# Substitutions in an antibody Fv designed against the HTH-type transcriptional regulator IscR

Target IscR (residues cited without a chain label belong to it): MLISTKGRYALRVMIDLAEHQADGFIPLRTIAQRQGISEKYLESIIKLLVKAKLLAGLRGKGGGYRLTMAPEQYTVGSILRLTEDSMAPVSCLEPGAEVCSRSGECRTLALWRGLDKVISDYLNGVTLADLMHTDPEGFDYVI

Starting Fv (heavy chain HC and light chain LC, each numbered sequentially): VH: EVQLVESGGGLVQPGGSLRLSCAASGYTPLGPFQHWVRQAPGKGLEWVARVNTDSGSISYNQKFKGRFTLSVDNSKNTAYLQMNSLRAEDTAVYYCARQRPTWWGQGTLVTVSS VL: DIQMTQSPSSLSASVGDRVTITCRSSQSVLTLIRRYSLHWYQQKPGKAPKLLIYTANRLLSGVPSRFSGSGSGTDFTLTISSLQPEDFATYFCSQNLLYPVTFGQGTKVEIK

The two are predicted to dock like this:
Amino acid sequence: MLISTKGRYALRVMIDLAEHQADGFIPLRTIAQRQGISEKYLESIIKLLVKAKLLAGLRGKGGGYRLTMAPEQYTVGSILRLTEDSMAPVSCLEPGAEVCSRSGECRTLALWRGLDKVISDYLNGVTLADLMHTDPEGFDYVI
Amino acid sequence: EVQLVESGGGLVQPGGSLRLSCAASGYTPLGPFQHWVRQAPGKGLEWVARVNTDSGSISYNQKFKGRFTLSVDNSKNTAYLQMNSLRAEDTAVYYCARQRPTWWGQGTLVTVSS
Amino acid sequence: DIQMTQSPSSLSASVGDRVTITCRSSQSVLTLIRRYSLHWYQQKPGKAPKLLIYTANRLLSGVPSRFSGSGSGTDFTLTISSLQPEDFATYFCSQNLLYPVTFGQGTKVEIK
Repeated sequence: MLISTKGRYALRVMIDLAEHQADGFIPLRTIAQRQGISEKYLESIIKLLVKAKLLAGLRGKGGGYRLTMAPEQYTVGSILRLTEDSMAPVSCLEPGAEVCSRSGECRTLALWRGLDKVISDYLNGVTLADLMHTDPEGFDYVI
Repeated sequence: EVQLVESGGGLVQPGGSLRLSCAASGYTPLGPFQHWVRQAPGKGLEWVARVNTDSGSISYNQKFKGRFTLSVDNSKNTAYLQMNSLRAEDTAVYYCARQRPTWWGQGTLVTVSS
Repeated sequence: DIQMTQSPSSLSASVGDRVTITCRSSQSVLTLIRRYSLHWYQQKPGKAPKLLIYTANRLLSGVPSRFSGSGSGTDFTLTISSLQPEDFATYFCSQNLLYPVTFGQGTKVEIK
């Protein structure tokens, strides 16, 4: 399982909009400039986020994009579910996957189911607000 | 915007059973963790259980092991707490809550008394 | 289990007072992404708890700015800079780093 460039960029876009929420709707070009993402690629990401109602768009002069909710209402897991084809650790656990013909014989299936639950619990336990820039007091890194 | 509504509380005799429901209305972008937390009259808060509604992962407070079972029906956006072998000390207001918990319902009263 | 101990158990204060409530965890509540999994709740009689502060020091949207949180390691503080009539309530800290989720015993803030 690898998190795609699309997933990483979607998170960066969501964090950018969260940190500039006071500025209202933010033009696509401004987001692209700050994040170093081509406007075309950014547009494809934003289109997905707007369709899922994680972002709102406003057309015309003074328009752009903004969050639809407070940053603490978004989880990393919910954002990545939109951008990644699958978050399952193995193919037989993917949504809509056929039952593996060897499921009764597979000694490792319970192991992979456990890992899948841990991944979901971890990513859904992290909110967009948790990733926003904060006072570095008591921490060794900056997000 | 999102409301959590508990139901199913009431008076029950010791040894009895009760099933509580927690329904979420509307689109719920609040993340998948649903908790039950209880509060006995005049007492503090006690966490009962949590489910991740995406993965089905459940954690129980060991204090209630074997008596309480949490389940979900995602088609109805509803979680259930099945409480069996009820005792007087289970008398409390039972809250459903989401995420950390971050958002809470208003609670439903369970009274266990002869 | 992570035990959460609050101090004081109750206090009396007047409108306009600065109020400070402490919470100590029996072990660190620091997550892998270096946020404290430590939260503060307000509860009024007959009402559900309401989240005020999450991850030690972040104010939930819609909570008045007179509320603030601080602390690190195992020692955390909720501060109300200028107490208002609607702030008379019971306050709880909690951790959700490890299950079971645990709460402090509560601090009742009463009108003097």

All structures and outcomes here are model predictions, untested by experiment.

## 1. HC unchanged, LC R35K + L60G

LC Arg35 hydrogen-bonded to the backbone of Asp130 and Met132, and LC Leu60 packed against Glu72. In summary, the pair was a predicted setback. LC Lys35 only grazed the target, and LC Gly60 made no stable contact. Lysine keeps the charge but probably cannot bridge backbone carbonyls as arginine's broad guanidinium does, although either substitution could have been responsible.

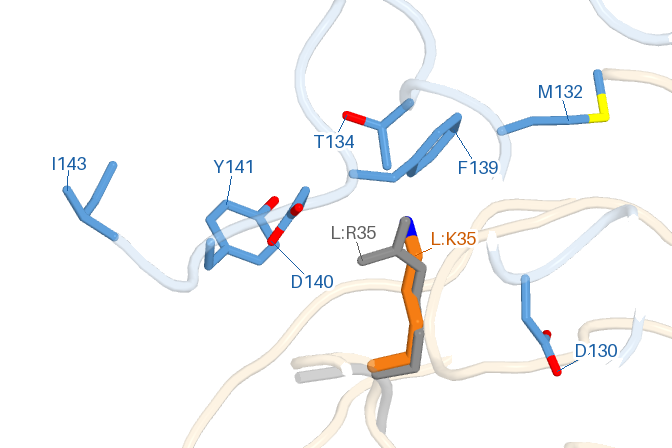
LC R35K near Asp130, Met132 and Thr134, with the old side chain gray, the new one orange and target residues blue. Dashes in these pictures mark polar contacts in a single prediction; the text counts only contacts that most of the models share.

## 2. HC S55Y + LC R58V

HC Ser55 lay against Lys117, and LC Arg58 hydrogen-bonded to the backbone of Ala129 and Met132. Against the starting design, the variant likely lost on predicted binding. HC Tyr55 added hydrogen bonds to Asp116 and the Arg113 backbone, but LC Val58 had no lasting contact. HC Ser57 also lost its bond to Asp121, and HC Arg50 approached the like-charged Lys117. These costs apparently outweighed the tyrosine's gains.

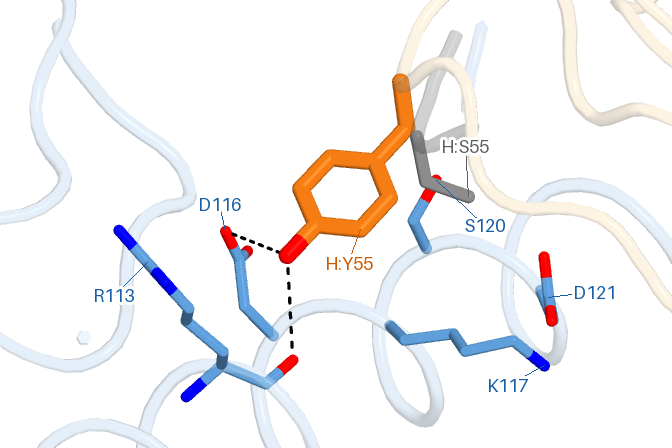
HC S55Y with Arg113, Asp116 and Lys117.

## 3. HC R50E + HC R100T + LC S61N

HC Arg50 formed a salt bridge with Asp121. HC Arg100 formed one with Asp130 and hydrogen-bonded to Thr127, while LC Ser61 brushed Ala70. Predicted binding was severely impaired. No reliable complex emerged, plausibly because both salt bridges were removed and a glutamate would repel Asp121.

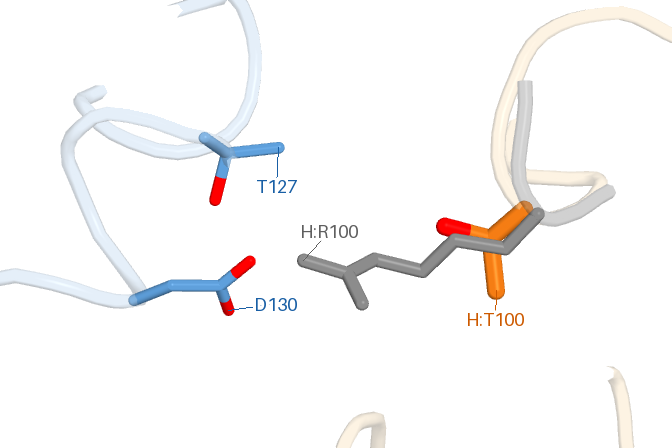
HC R100T near Thr127 and Asp130, with the variant overlaid on the earlier design's pose.

## 4. HC P29S + HC D54E + LC R34G

HC Pro29 rested on Met69, HC Asp54 paired with Arg81, and LC Arg34 skimmed Asp140. The substitutions were predicted to leave the Fv binding about as tightly, and were not retained. HC Glu54 kept the salt bridge and hydrogen-bonded to Ser120 and Asn124. Neither of the other new residues held a contact, but HC Tyr27 took over Met69. Preserving the acid and the Met69 packing may explain the tie.

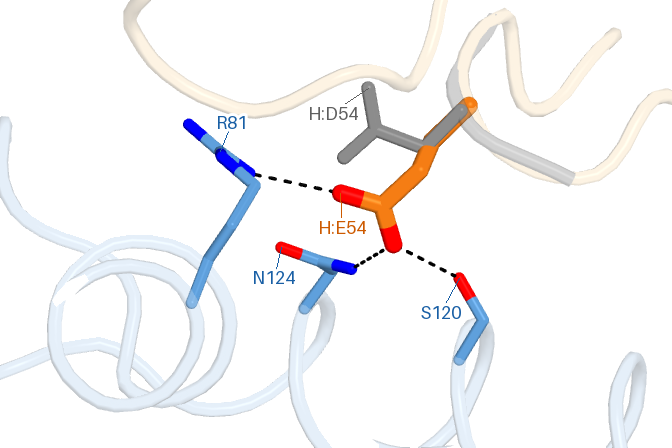
HC D54E with Arg81, Ser120 and Asn124.

## 5. HC P29G + LC R35W

These substitutions replaced the proline on Met69 and the arginine bonded to the Asp130 and Met132 backbone. The mutant was classified as strongly affinity-reducing in the prediction. It could not be placed on the target with confidence. A bulky indole probably could not reproduce the arginine's bonds, and glycine may have loosened the first HC binding loop, CDR-H1.

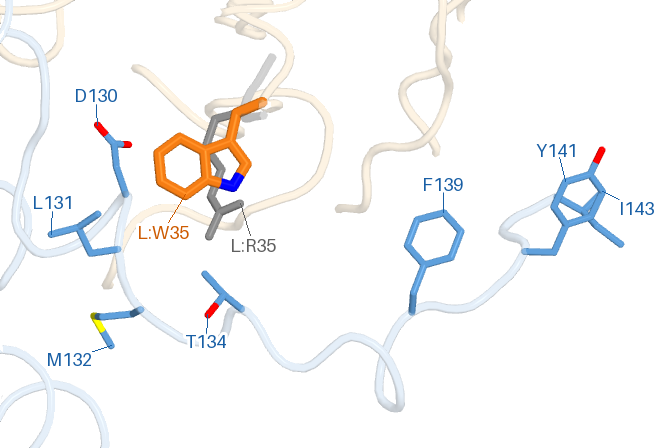
LC R35W near Asp130, Leu131 and Met132.

## 6. HC G31L + LC N57S

HC Gly31 made marginal contact with Thr75, and LC Asn57 had no steady partner. The net result was a predicted improvement, making this the best design so far. HC Leu31 packed against Gln73, while LC Ser57 stayed out of contact. The pose shifted, bringing HC Leu30 onto Leu54 and Met69, and HC Tyr27 onto Met69 in place of HC Pro29. Better nonpolar packing by CDR-H1 was the likely cause, though the leucine was not tested alone.

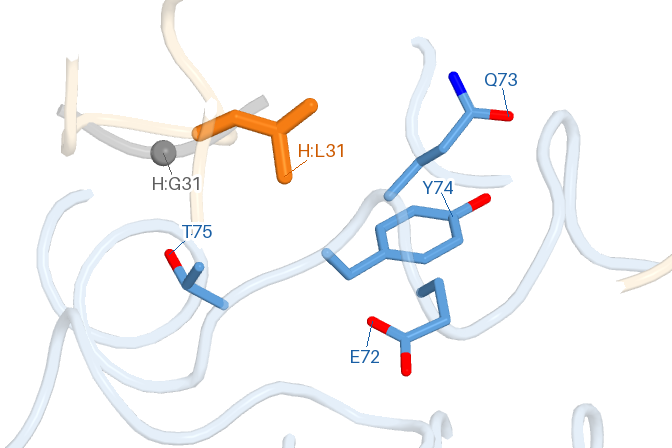
HC G31L with Gln73, Tyr74 and Thr75.

## 7. HC P29S + HC F33L + LC L60G

HC Phe33 covered Asp121, Asn124 and Gly125. HC Pro29 now only grazed Ser78 and Arg81, as LC Leu60 did Glu72. Against the best design so far, the variant likely lost on computed binding. HC Leu33 reached only Asn124, the other new residues made no stable contact, and HC Asn52 lost its bond to Asn124. Leucine probably covered this helical surface less well than a flat ring.

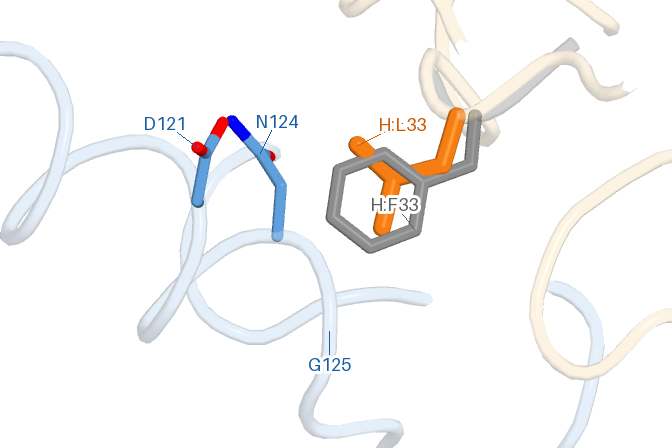
HC F33L with Asp121, Asn124 and Gly125.

## 8. HC L30K + LC L30Q + LC R35K

HC Leu30 packed against Leu54, Met69 and Ser78, and its backbone bonded to Thr75. LC Leu30 had no regular contact, while LC Arg35 held its backbone bonds and touched Thr134. Modelled binding was impaired. HC Lys30 retained only Ser78, LC Gln30 engaged nothing, and LC Lys35 again barely reached the target. A charged side chain probably suited the Leu54 and Met69 patch poorly, compounding the loss of the arginine.

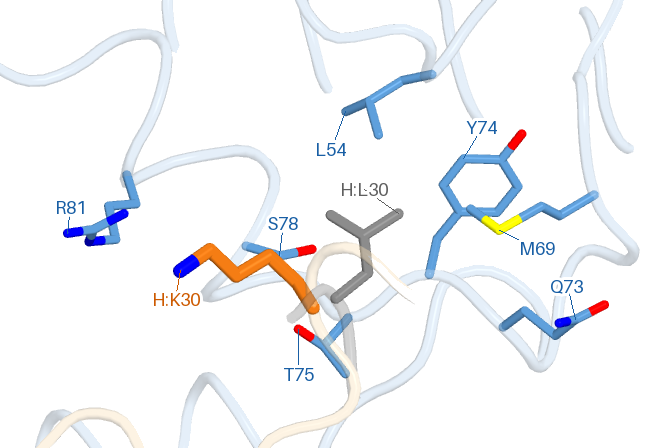
HC L30K with Leu54, Met69, Thr75 and Ser78.

## 9. HC L30Y + HC N52M

HC Leu30 occupied that nonpolar patch, and HC Asn52 hydrogen-bonded to Ser120, Asp121 and Asn124. The pair probably left the Fv binding far less tightly in the model. No dependable pose was obtained. Tyrosine may have been too large for the leucine's site, and methionine lacks the amide that made the asparagine's bonds.

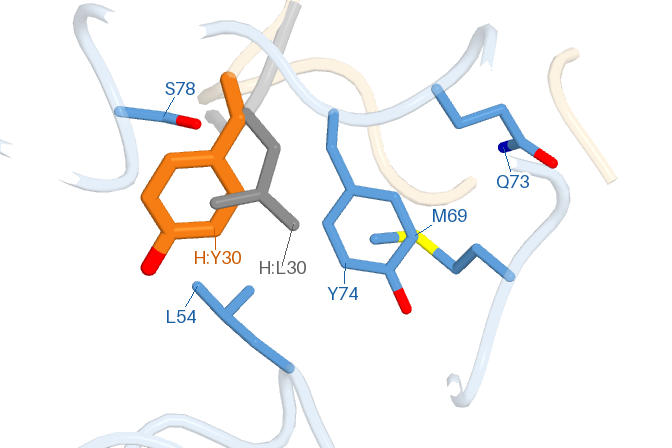
HC L30Y near Leu54, Met69 and Ser78.

## 10. HC P29W + HC T53S

HC Pro29 lay at the edge of Ser78 and Arg81, and HC Thr53 had no persistent contact. The mutant was classified as affinity-enhancing in the prediction and became the best design so far. HC Trp29 packed against Leu54, whereas HC Ser53 remained unengaged. HC Arg100 also packed against Glu72, and HC Thr102 hydrogen-bonded to it. The large indole plausibly extended the nonpolar contact, although its effect was not separated from the serine's.

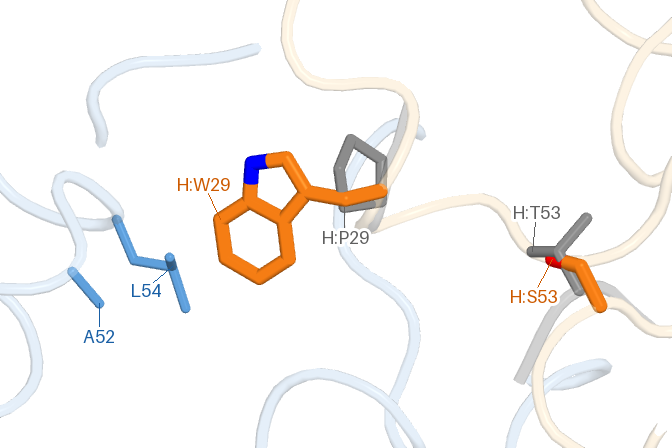
HC P29W + HC T53S, shown with Ala52 and Leu54.

## 11. HC N52L + HC D54N + LC Y54R

HC Asn52 bonded to Ser120 and Asp121. HC Asp54 paired with Arg81 and bonded to Ser120 and Asn124, and the framework residue LC Tyr54 lay against Ala129. Overall, the set was a large predicted setback. HC Leu52 merely packed against Asp121, and HC Asn54 scarcely touched the aspartate's partners. LC Arg54 gained salt bridges to Glu72 and Asp130, but LC Arg58 lost its bond to Ala129. The new charge pairs apparently could not offset the dismantled polar network.

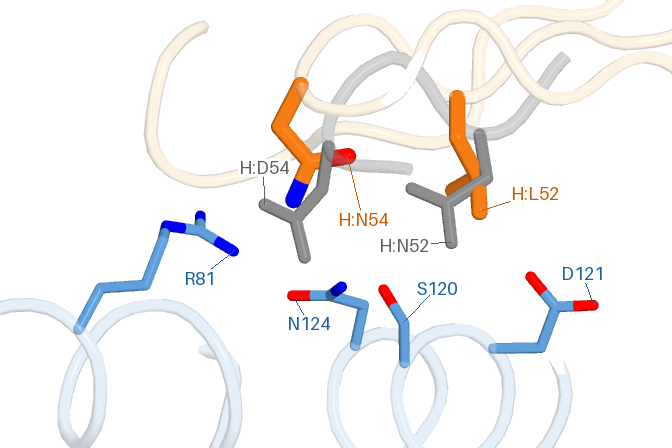
HC D54N + HC N52L with Arg81, Ser120, Asp121 and Asn124.

## 12. HC Y27F + LC I33K

HC Tyr27 rested on Met69, and LC Ile33 on Val126 and Asp130. The variant likely lost to the best design so far on predicted binding. HC Phe27 kept Met69 and added Lys53, while LC Lys33 moved to Tyr122 and formed no salt bridge with Asp130. Losing the compact hydrophobic contact on Val126 seemed the likelier cause.

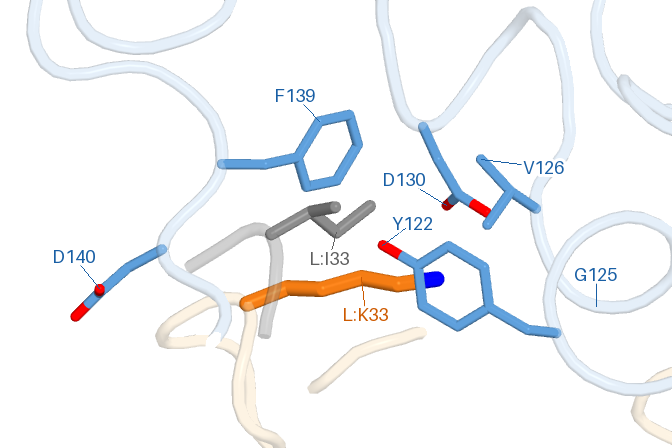
LC I33K with Tyr122, Val126 and Asp130.

## 13. HC P32L + HC D54W

HC Pro32 packed against Asn124, beside the bonds from HC Asp54 to Arg81, Ser120 and Asn124. Expected binding was impaired. HC Leu32 made only glancing contacts. HC Trp54 spread over Gly77, Arg81, Met87, Ser120 and Asn124 but lacked the aspartate's polar bonds. Broader packing apparently did not make up for the missing charge and the proline's fit.

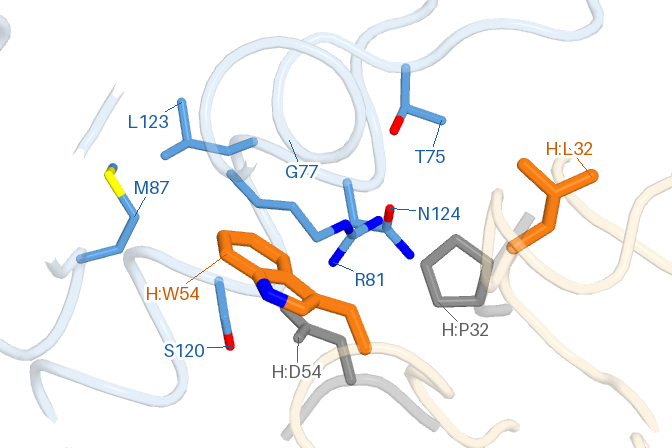
HC D54W + HC P32L with Arg81, Met87, Ser120 and Asn124.

## 14. HC W29L + HC D54T + HC T102F

HC Trp29 contacted Leu54, HC Asp54 paired with Arg81, and HC Thr102 bonded to Glu72. The substitutions were predicted to leave the Fv binding much less tightly. HC Leu29 left Leu54 and made a backbone hydrogen bond to Arg81. HC Thr54 hardly reached the target, HC Phe102 held no contact, and HC Arg100 lost a salt bridge to Glu72. Nonpolar and charged contacts weakened together, which probably explained the size of the decline.

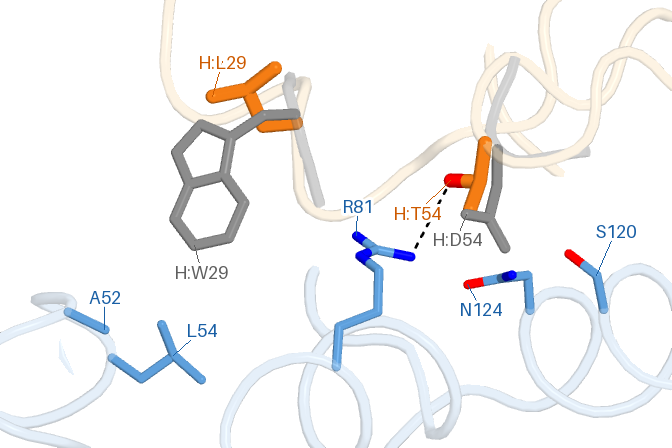
HC D54T + HC W29L with Leu54, Arg81, Ser120 and Asn124.

## 15. HC Q99L + LC R34G + LC N96S

HC Gln99 hydrogen-bonded to the Asn124 backbone, while LC Arg34 and LC Asn96 had no stable partners. The mutant was classified as affinity-enhancing in the prediction and was retained. HC Leu99 packed against Thr127, and neither LC substitution made contact. HC Leu30 traded packing on Ser78 for a backbone hydrogen bond, and HC Arg100 and HC Thr102 lost contacts with Glu72. Leucine may have suited the threonine's methyl group, but the contacts did not clearly explain the gain.

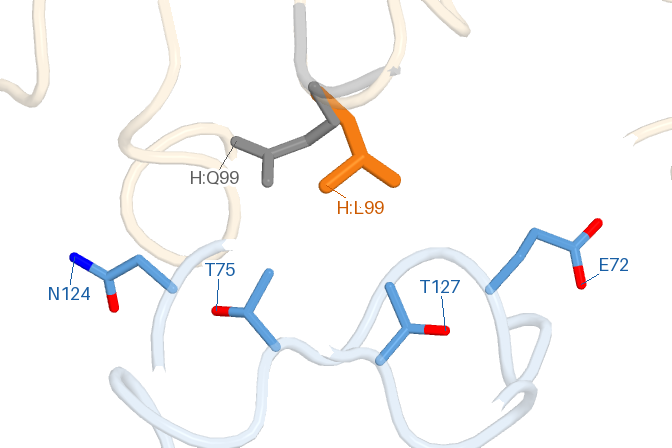
HC Q99L with Asn124 and Thr127.

## Final design and preferences of the target

The round 15 variant was the best overall, with a confidently modelled interface and far better predicted binding than the start. It carried HC P29W + G31L + T53S + Q99L and LC R34G + N57S + N96S.

Final sequence: VH: EVQLVESGGGLVQPGGSLRLSCAASGYTWLLPFQHWVRQAPGKGLEWVARVNSDSGSISYNQKFKGRFTLSVDNSKNTAYLQMNSLRAEDTAVYYCARLRPTWWGQGTLVTVSS VL: DIQMTQSPSSLSASVGDRVTITCRSSQSVLTLIGRYSLHWYQQKPGKAPKLLIYTASRLLSGVPSRFSGSGSGTDFTLTISSLQPEDFATYFCSQSLLYPVTFGQGTKVEIK

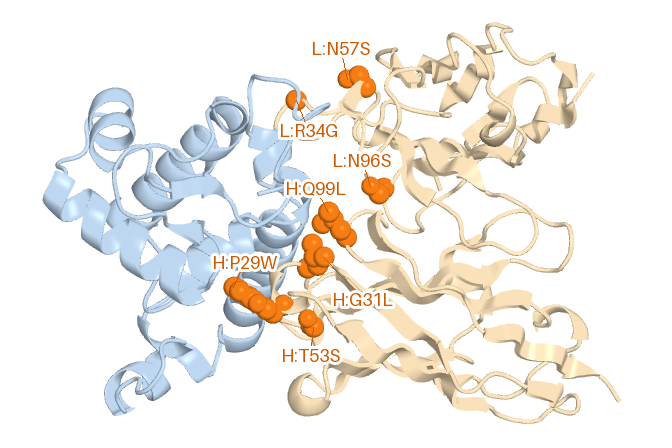
The whole final complex, with the target pale blue, the binder pale orange and side chains that differ from the start as orange spheres.

Because substitutions were made in groups, single-position preferences remain inferences. The predictions favored hydrophobic packing from CDR-H1: HC Trp29 and HC Leu30 on Leu54, HC Tyr27 and HC Leu30 on Met69, and HC Leu31 on Gln73. They also favored HC Pro32 and the aromatic HC Phe33 around Asn124, HC Leu99 on Thr127, and LC Ile33 on Val126.

At polar sites, they favored matched partners: an acid at HC 54 for Arg81, and the amide of HC Asn52 for Ser120, Asp121 and Asn124. Arginines were preferred at HC 50 for Asp121, at HC 100 for Asp130, and at LC 35 and LC 58 for the backbone from Ala129 to Met132.

The predictions argued against replacing these arginines, even with lysine at LC 35, and against a neutral residue at HC 54 or a nonpolar one at HC 52. They likewise disfavored lysine at HC 30 or LC 33, tyrosine at HC 30, and new contacts gained at the expense of established polar bonds with the target's charged residues.